Mutants of a minibinder against a RiboL-PSP-HEPN domain-containing protein

Target, RiboL-PSP-HEPN domain-containing protein: MLTKEDFKKQKKEAKHEIALIEQEFQNLQQKIDSPLHEKDKLWDDEEVKQLTRKRKERKYSSWTIELCTIIEELLNQLYQLTHQKRFNSIQLMKTPAYRSLSNIEILQAELKNQRLSLKSGMENVEEEITKVFQLRNKLIHSNFSYASILRENHDAKQEFESILDTVKQYRKYLKYNQPEN

Starting binder: SEEQRRMAQRLNRAAVKLAEELAQEMIRKIRAAREASGGRGTPGITEAGLQRYRDFAQDFIRDIETFLRRQRLPMTDNDRRVIALLRELRAAAS

Here is the predicted structure of the unmutated complex.
């Protein structure tokens, strides 16, 4: 049986995994920004440059998917704690109000009565995380091209920083509030 | 979710294929440089550059292993083969 303490432990573990992903992202920026020695012909090779750029895009895609996995696992555990059964999107989609909703939107609707932590300045956090999951889905359709999900005037670094901040805020937002009765 | 698992599997296959392509190309270029020098050094590649190629190989191995762990995916024979190729790159850059 899941307990409130099991959710708190999972939430703490999620914080650590997010921090590890952030550190990996920062390490990548340091290596990319390091000057290349002008005599290093291998890095000047156009084929190697193209493959290296593709690897960088794949890393951003990987981190985005991993962040979404972390959040989805928290939501599923919170759902199971709240409803005493596992989340089943196929069954829930039979409800007319849910028919046009994504899994993340259904999970959020089913947890609304849990009285998740809503403070001033957090009212749009559910909309923002839903956008992150939409971007994750676009990555599949674009064969994991991070360029395909960039907002106007954003590079991959700026887009990932925005996704990372959204995920951090959403993790803080998720709480289990046991009914007093 | 099953959809999340399929997505992760597809991304892993794409990343591993890219790792294989990069490792093969880098190994080829390093070995060609050593042949051109008669086995004495690597003309056009500095020691810092060789260290960068070794670090690249290790980082890519770590990336593959970390992604599989985070997504709770098993390591396949193909994953192991490409990791071995990345270790070969690290050796070639030594």
């Amino acid at each position: 049986m899941l307990t409130k303490e099991d959710f708190k432990k999972q939430k703490k573990e999620a914080k650590h995994e997010i921090a590890l992903i952030e550190q990996e992202f920062q390490n990548l920026q340091q290596k990319i920004d390091s000057p290349l020695h002008e005599k290093d012909k291998l890095w000047d090779d156009e084929e190697v440059k193209q493959l290296t750029r593709k690897r960088k895009e794949r890393k951003y895609s990987s981190w985005t998917i991993e962040l979404c996995t972390i959040i989805e696992e928290l939501l599923n555990q919170l759902y199971q704690l709240t409803h005493q059964k596992r989340f089943n999107s196929i069954q829930l989609m039979k409800t007319p109000a849910y028919r046009s909703l994504s899994n993340i939107e259904i999970l959020q609707a089913e947890l609304k009565n849990q009285r998740l932590s809503l403070k001033s300045g957090m009212e749009n956090v559910e909309e923002e995380i839903t956008k992150v999951f939409q971007l994750r889905n676009k990555l599949i359709h674009s064969n994991f091209s991070y360029a395909s999900i960039l907002r106007e005037n954003h590079d991959a670094k700026q887009e990932f920083e925005s996704i990372l901040d959204t995920v951090k805020q959403y993790r803080k937002y998720l709480k289990y509030n046991q009914p007093e009765n | 979710s099953e959809e999340q698992r399929r997505m992760a599997q597809r991304l892993n296959r794409a990343a591993v294929k890219l790792a294989e392509e990069l490792a093969q190309e880098m190994i080829r270029k390093i070995r060609a440089a050593r042949e051109a020098s008669g086995g004495r050094g690597t003309p056009g590649i500095t020691e810092a550059g060789l260290q960068r190629y070794r670090d690249f190989a290790q980082d890519f191995i770590r990336d593959i292993e970390t992604f599989l762990r985070r997504q709770r995916l098993p390591m396949t024979d193909n994953d192991r083969r490409v990791i071995a190729l990345l270790r070969e790159l690290r050796a070639a850059a030594s």

All structures and binding effects described here were computed, and none was measured.

The first mutant had aspartate in place of Leu18, a residue in the binder's first helix that lay against target Leu51, Lys54 and Arg55. It was predicted to bind on par with the starting design, which remained the current lead. Asp18 formed salt bridges with target Lys54 and Arg58, and this charge pairing probably made up for the lost hydrophobic contact.

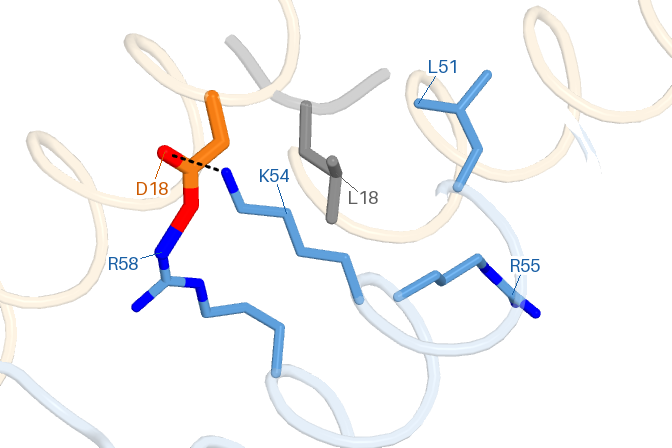
Aspartate in place of binder Leu18 near target Leu51, Lys54, Arg55 and Arg58, with the old side chain gray, the new one orange and target residues blue. In every panel, a dashed line is a polar contact in that particular model; the description keeps to bonds found in a majority of the models.

Leucine in place of Glu21 was combined with isoleucine in place of Lys29, both in the first helix. Glu21 had touched target Leu51, while Lys29 had touched target Leu42 and formed a salt bridge with Asp45. Next to the current lead, the mutant was predicted to bind far worse. It could not be placed reliably on the target, so blaming the missing salt bridge was only a guess.

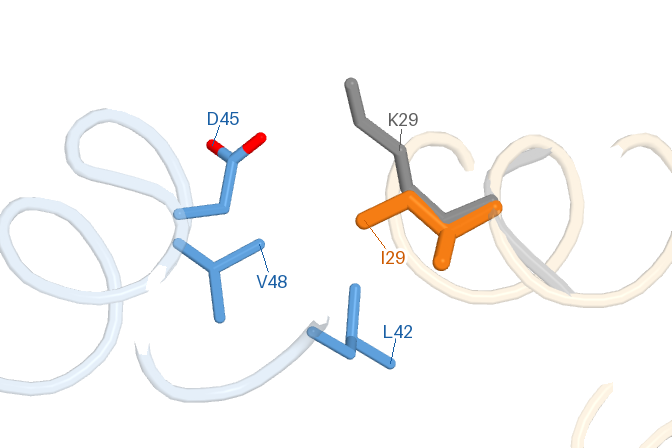
Isoleucine in place of binder Lys29, overlaid on the earlier pose, with target Leu42, Asp45 and Val48.

The next mutant carried lysine in place of Leu22 in the first helix and asparagine in place of Phe60 in the second. Both old residues had rested against target Arg55, and Leu22 also against Leu51. The computed verdict was greatly reduced binding. No dependable complex emerged. A positive charge near target Arg55 may have been unfavorable, but neither mutation was tested alone.

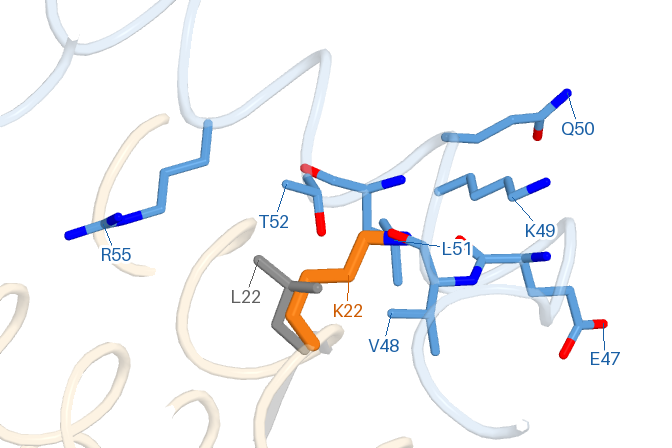
Lysine in place of binder Leu22, overlaid on the earlier pose, with target Val48, Leu51, Thr52 and Arg55.

Glutamate in place of Leu22 came with serine in place of Arg70. Leu22 had met target Leu51 and Arg55; Arg70, late in the second helix, had formed salt bridges with target Glu17, Glu24 and Glu66. The mutations severely undermined the modelled interaction. The binder's position was too uncertain to assign contacts, though losing both a hydrophobic side chain and a partner for the glutamates was a plausible cause.

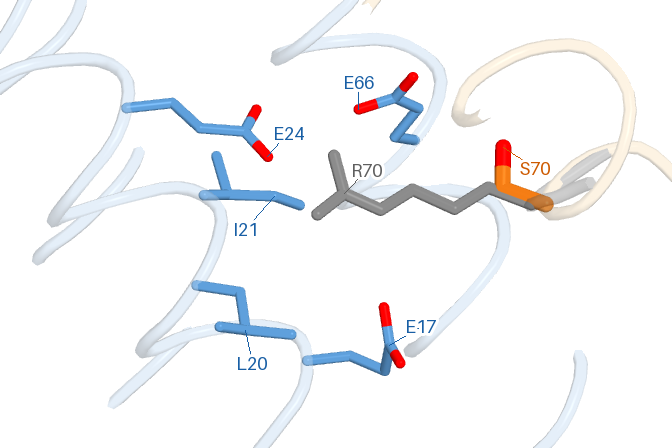
Serine in place of binder Arg70, overlaid on the earlier pose, with target Glu17, Ile21, Glu24 and Glu66.

The second helix then received tryptophan in place of Tyr53 and asparagine in place of Arg70. Tyr53 had contacted target Leu42 and Trp43, and Arg70 the same glutamate cluster. The binder's predicted hold on the target was much weaker. Trp53 lay against target Trp43 and Val48, while Asn70 only grazed Glu66. A short, neutral residue probably served that acidic patch poorly, although the tryptophan could have contributed.

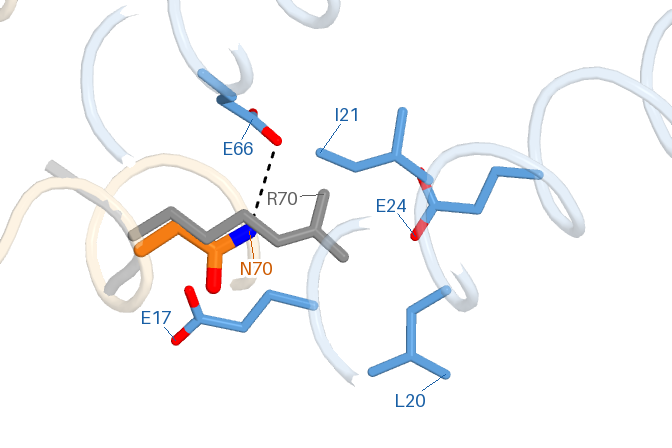
Asparagine in place of binder Arg70, with target Glu17, Ile21, Glu24 and Glu66.

Glutamate in place of Phe67 changed a second-helix residue that had leaned on target Ser62 and Glu66. This mutation was expected to make binding far weaker. No reliable arrangement of the complex was found, but the likely problem was exchanging a broad ring for a negative charge beside target Glu66.

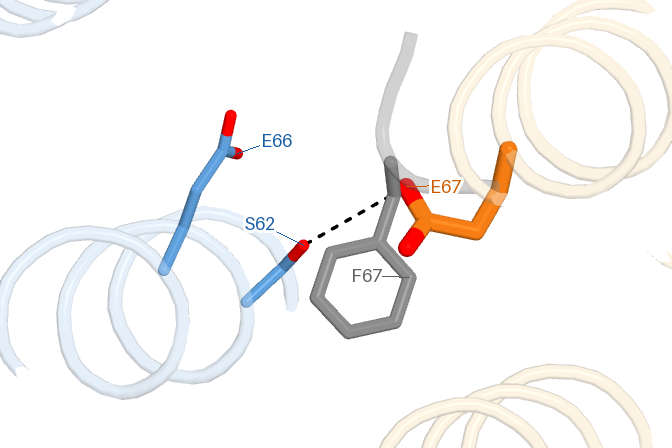
Glutamate in place of binder Phe67, with target Ser62 and Glu66.

Alanine in place of Phe60 removed the second-helix ring that had rested on target Arg55. The prediction was a better binder, and it became the current lead. Ala60 scarcely reached Arg55, while binder Met7 gained contact with target Phe144 and binder Leu18 shifted from target Arg55 to Arg58. The smaller side chain may have let the helices settle more favorably.

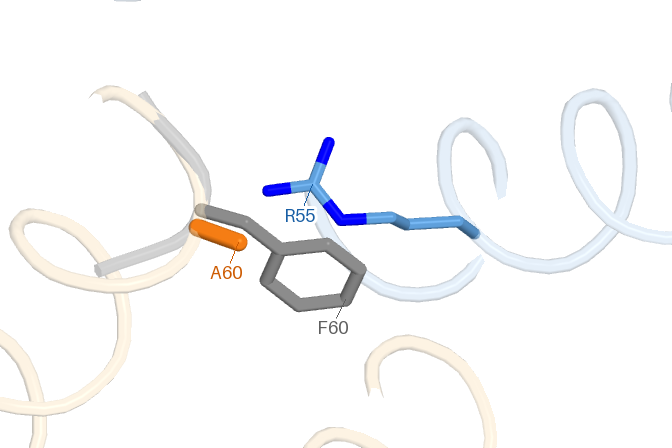
Alanine in place of binder Phe60, with target Arg55.

Lysine in place of Arg70 kept the positive charge that had paired with target Glu17, Glu24 and Glu66. Compared with the current lead, this mutant was computed to bind far worse. Lys70 bridged only to Glu66, and binder Phe67 lost its contacts with target Ser62 and Glu66. Charge alone seemed insufficient; arginine's longer reach and broad guanidinium group probably let it span the cluster.

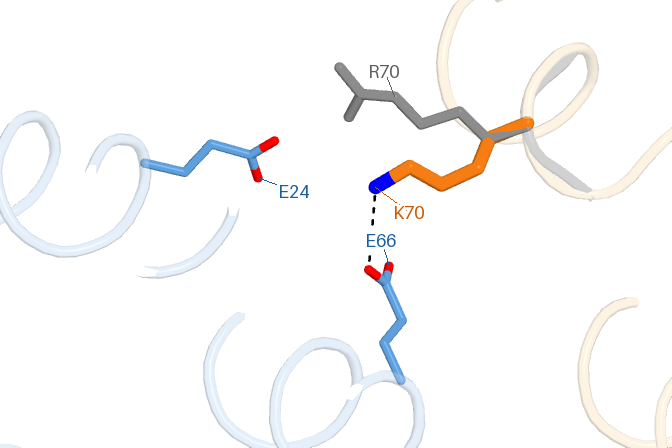
Lysine in place of binder Arg70, with the old binder overlaid on the new pose beside target Glu24 and Glu66.

The first helix next took phenylalanine in place of Ala8 and alanine in place of Glu25. Ala8 had made no consistent contact, and Glu25 had sat against the like-charged target Glu47. The predicted verdict was improved binding, and both mutations entered the current lead. Phe8 covered target Ile65, Glu66 and Thr69, while Ala25 still touched Glu47. Added packing, relief of repulsion or both could have been responsible.

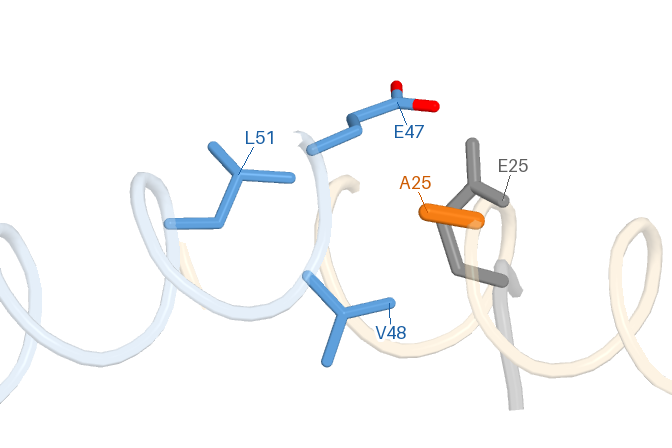
Alanine in place of binder Glu25, with target Glu47, Val48 and Leu51.

Leucine in place of Met26 in the first helix was paired with phenylalanine in place of Arg52 in the second. Met26 had touched target Val48, and Arg52 had met target Trp43 and bridged to Asp33. The modelled interaction was essentially undisturbed, and neither mutation was kept. Leu26 reached target Leu42 and Val48, and Phe52 stayed against Trp43, so extra nonpolar contact may have offset the lost salt bridge.

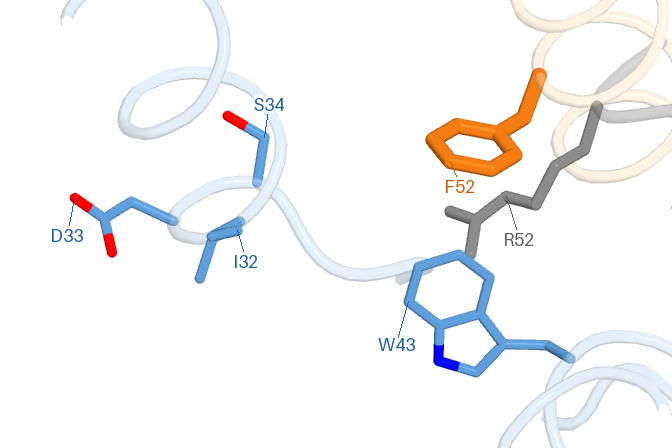
Phenylalanine in place of binder Arg52, with target Ile32, Asp33, Ser34 and Trp43.

Leucine in place of Ala15 was tried with aspartate in place of Leu18. In the first helix, Ala15 had only brushed target Arg58, and Leu18 had lain against Lys54 and Arg58. The binder's predicted hold was stronger, making this mutant the current lead. Leu15 fitted against target Arg58, Lys59 and Ser62; Asp18 touched Arg55 and formed a salt bridge with Arg58. Since the aspartate alone had been neutral, Leu15 seemed the likelier contributor, though that earlier test used a different background.

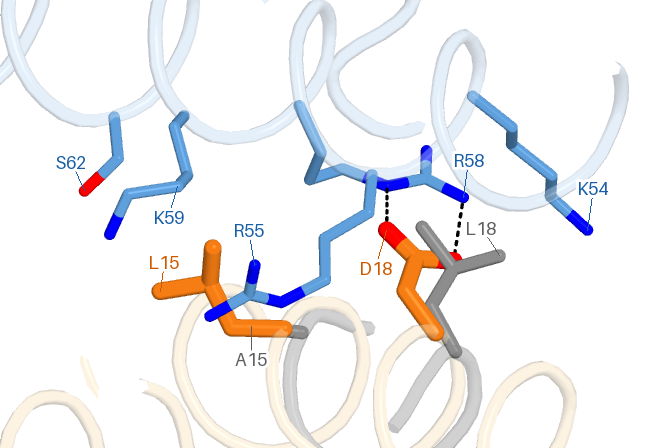
Leucine in place of binder Ala15 and aspartate in place of Leu18, with target Lys54, Arg55, Arg58, Lys59 and Ser62.

Another mutant had leucine in place of Ile30 in the first helix and glutamate in place of Tyr53. Both old residues had touched target Leu42, with Tyr53 also hydrogen bonding to its backbone and contacting Trp43 and Val48. The pair was expected to leave binding about the same and was not retained. Leu30 lost steady contact, and Glu53 kept only Leu42. New contacts from binder Met26 and Gly49 to target Trp43 may have compensated.

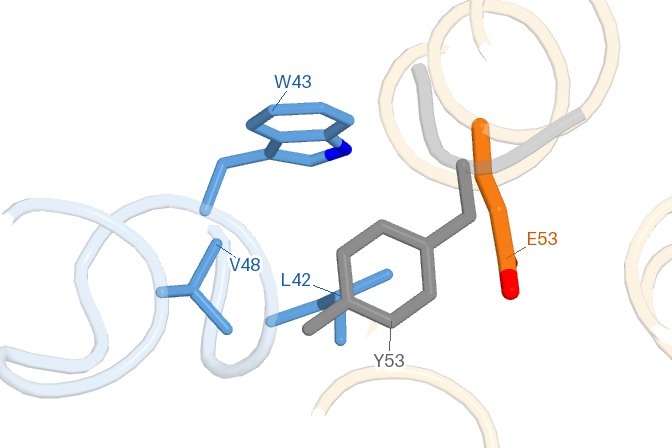
Glutamate in place of binder Tyr53, with target Leu42, Trp43 and Val48.

Leucine in place of Arg28 and valine in place of Ile30 followed in the first helix. Arg28 had formed a salt bridge with target Glu47, and Ile30 had touched Leu42. Predicted binding matched that of the current lead, which stayed as it was. Val30 preserved its contact, whereas Leu28 had no lasting one. The bridge appeared dispensable, perhaps because binder Lys29 also paired with target Glu47.

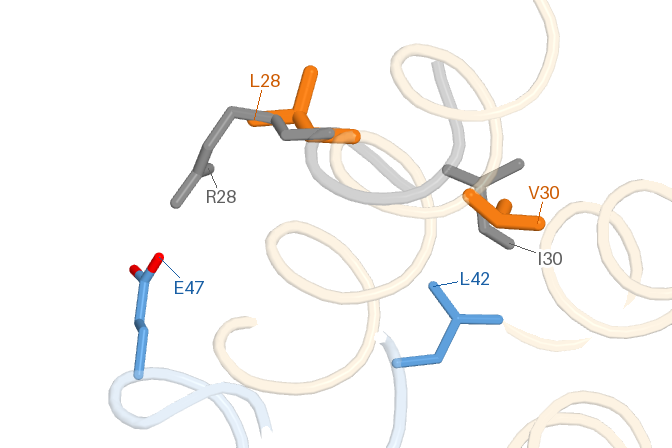
Leucine in place of binder Arg28 and valine in place of Ile30, with target Leu42 and Glu47.

Glutamate in place of Ala14 in the first helix accompanied serine in place of Thr66 in the second. Ala14 had contacted target Arg58, and Thr66 had just skimmed Glu24. The mutant was modelled to bind about as well as the current lead and was set aside. Glu14 bridged to target Arg58 and touched Phe144, while Ser66 remained peripheral. The contacts did not explain why the added bridge brought no gain.

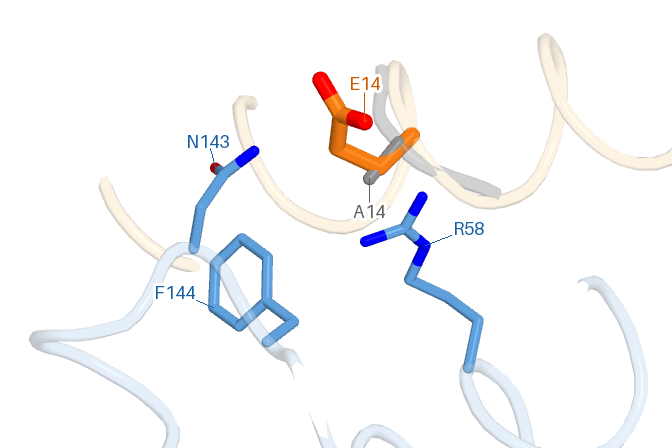
Glutamate in place of binder Ala14, with target Arg58, Asn143 and Phe144.

Arginine in place of Ala48 lengthened a residue early in the second helix that had hardly reached target Leu36. The computed verdict was unchanged binding, so alanine stayed. Arg48 made only glancing contact with target Pro35, Leu36, His37 and Asp40, probably too little to matter.

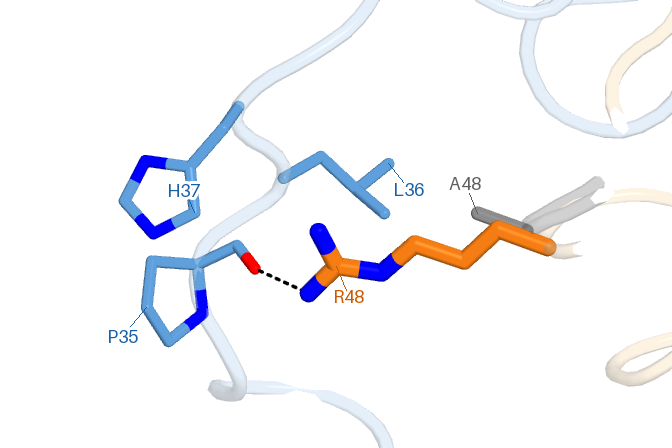
Arginine in place of binder Ala48, with target Pro35, Leu36 and His37.

Arginine in place of Thr46 altered the loop between the binder's first and second helices. Thr46 had touched target Glu38 and hydrogen bonded to Asp40. The predicted interaction was about as strong as before, and the mutation was not kept. Arg46 formed a salt bridge with Glu38 and retained the backbone hydrogen bond to Asp40, apparently trading one polar side-chain contact for another.

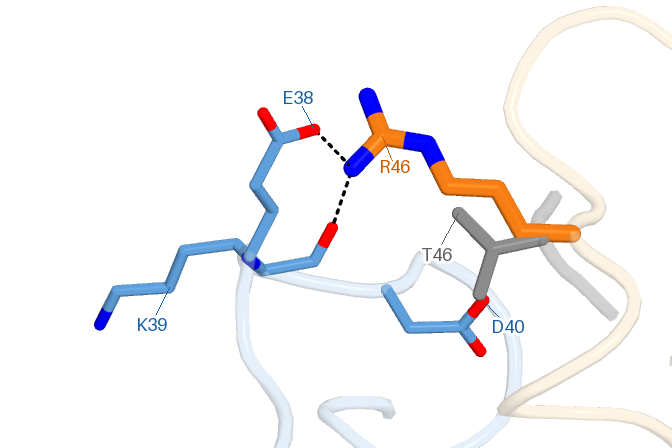
Arginine in place of binder Thr46, with target Glu38, Lys39 and Asp40.

The best design overall carried Phe8, Leu15, Asp18, Ala25 and Ala60. It was predicted to bind far better than the starting design, with a confidently modelled interface.

Final binder: SEEQRRMFQRLNRALVKDAEELAQAMIRKIRAAREASGGRGTPGITEAGLQRYRDFAQDAIRDIETFLRRQRLPMTDNDRRVIALLRELRAAAS

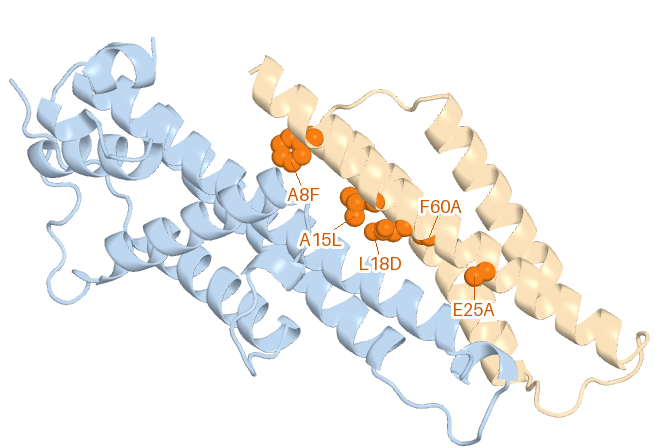
The whole final complex, with the target pale blue, the binder pale orange and side chains that differ from the start as orange spheres.

The predictions most clearly favored arginine at binder position 70, facing target Glu24 and Glu66, phenylalanine over glutamate at 67, and alanine over phenylalanine at 60. Along the first helix they favored nonpolar side chains: Met7, Phe8 and Leu11 around target Ile65 and Phe144, Leu15 against target Arg58 and Lys59, and Leu22 against target Leu51. Of these, positions 7 and 11 were never varied, and the others changed only in paired mutations. Complementary charges completed the modelled interface, with binder Asp18 and Asp63 facing the target's basic stretch from Arg55 to Lys59, and binder Lys29 facing target Asp45 and Glu47. Binder positions 14, 26, 28, 30, 46, 48, 52, 53 and 66 tolerated the substitutions tried. The predictions argued against replacing Arg70, even with lysine, and against an acid at 67. Less certainly, they disfavored a charge at 22, an acid at 25, and making 21 and 29 hydrophobic together.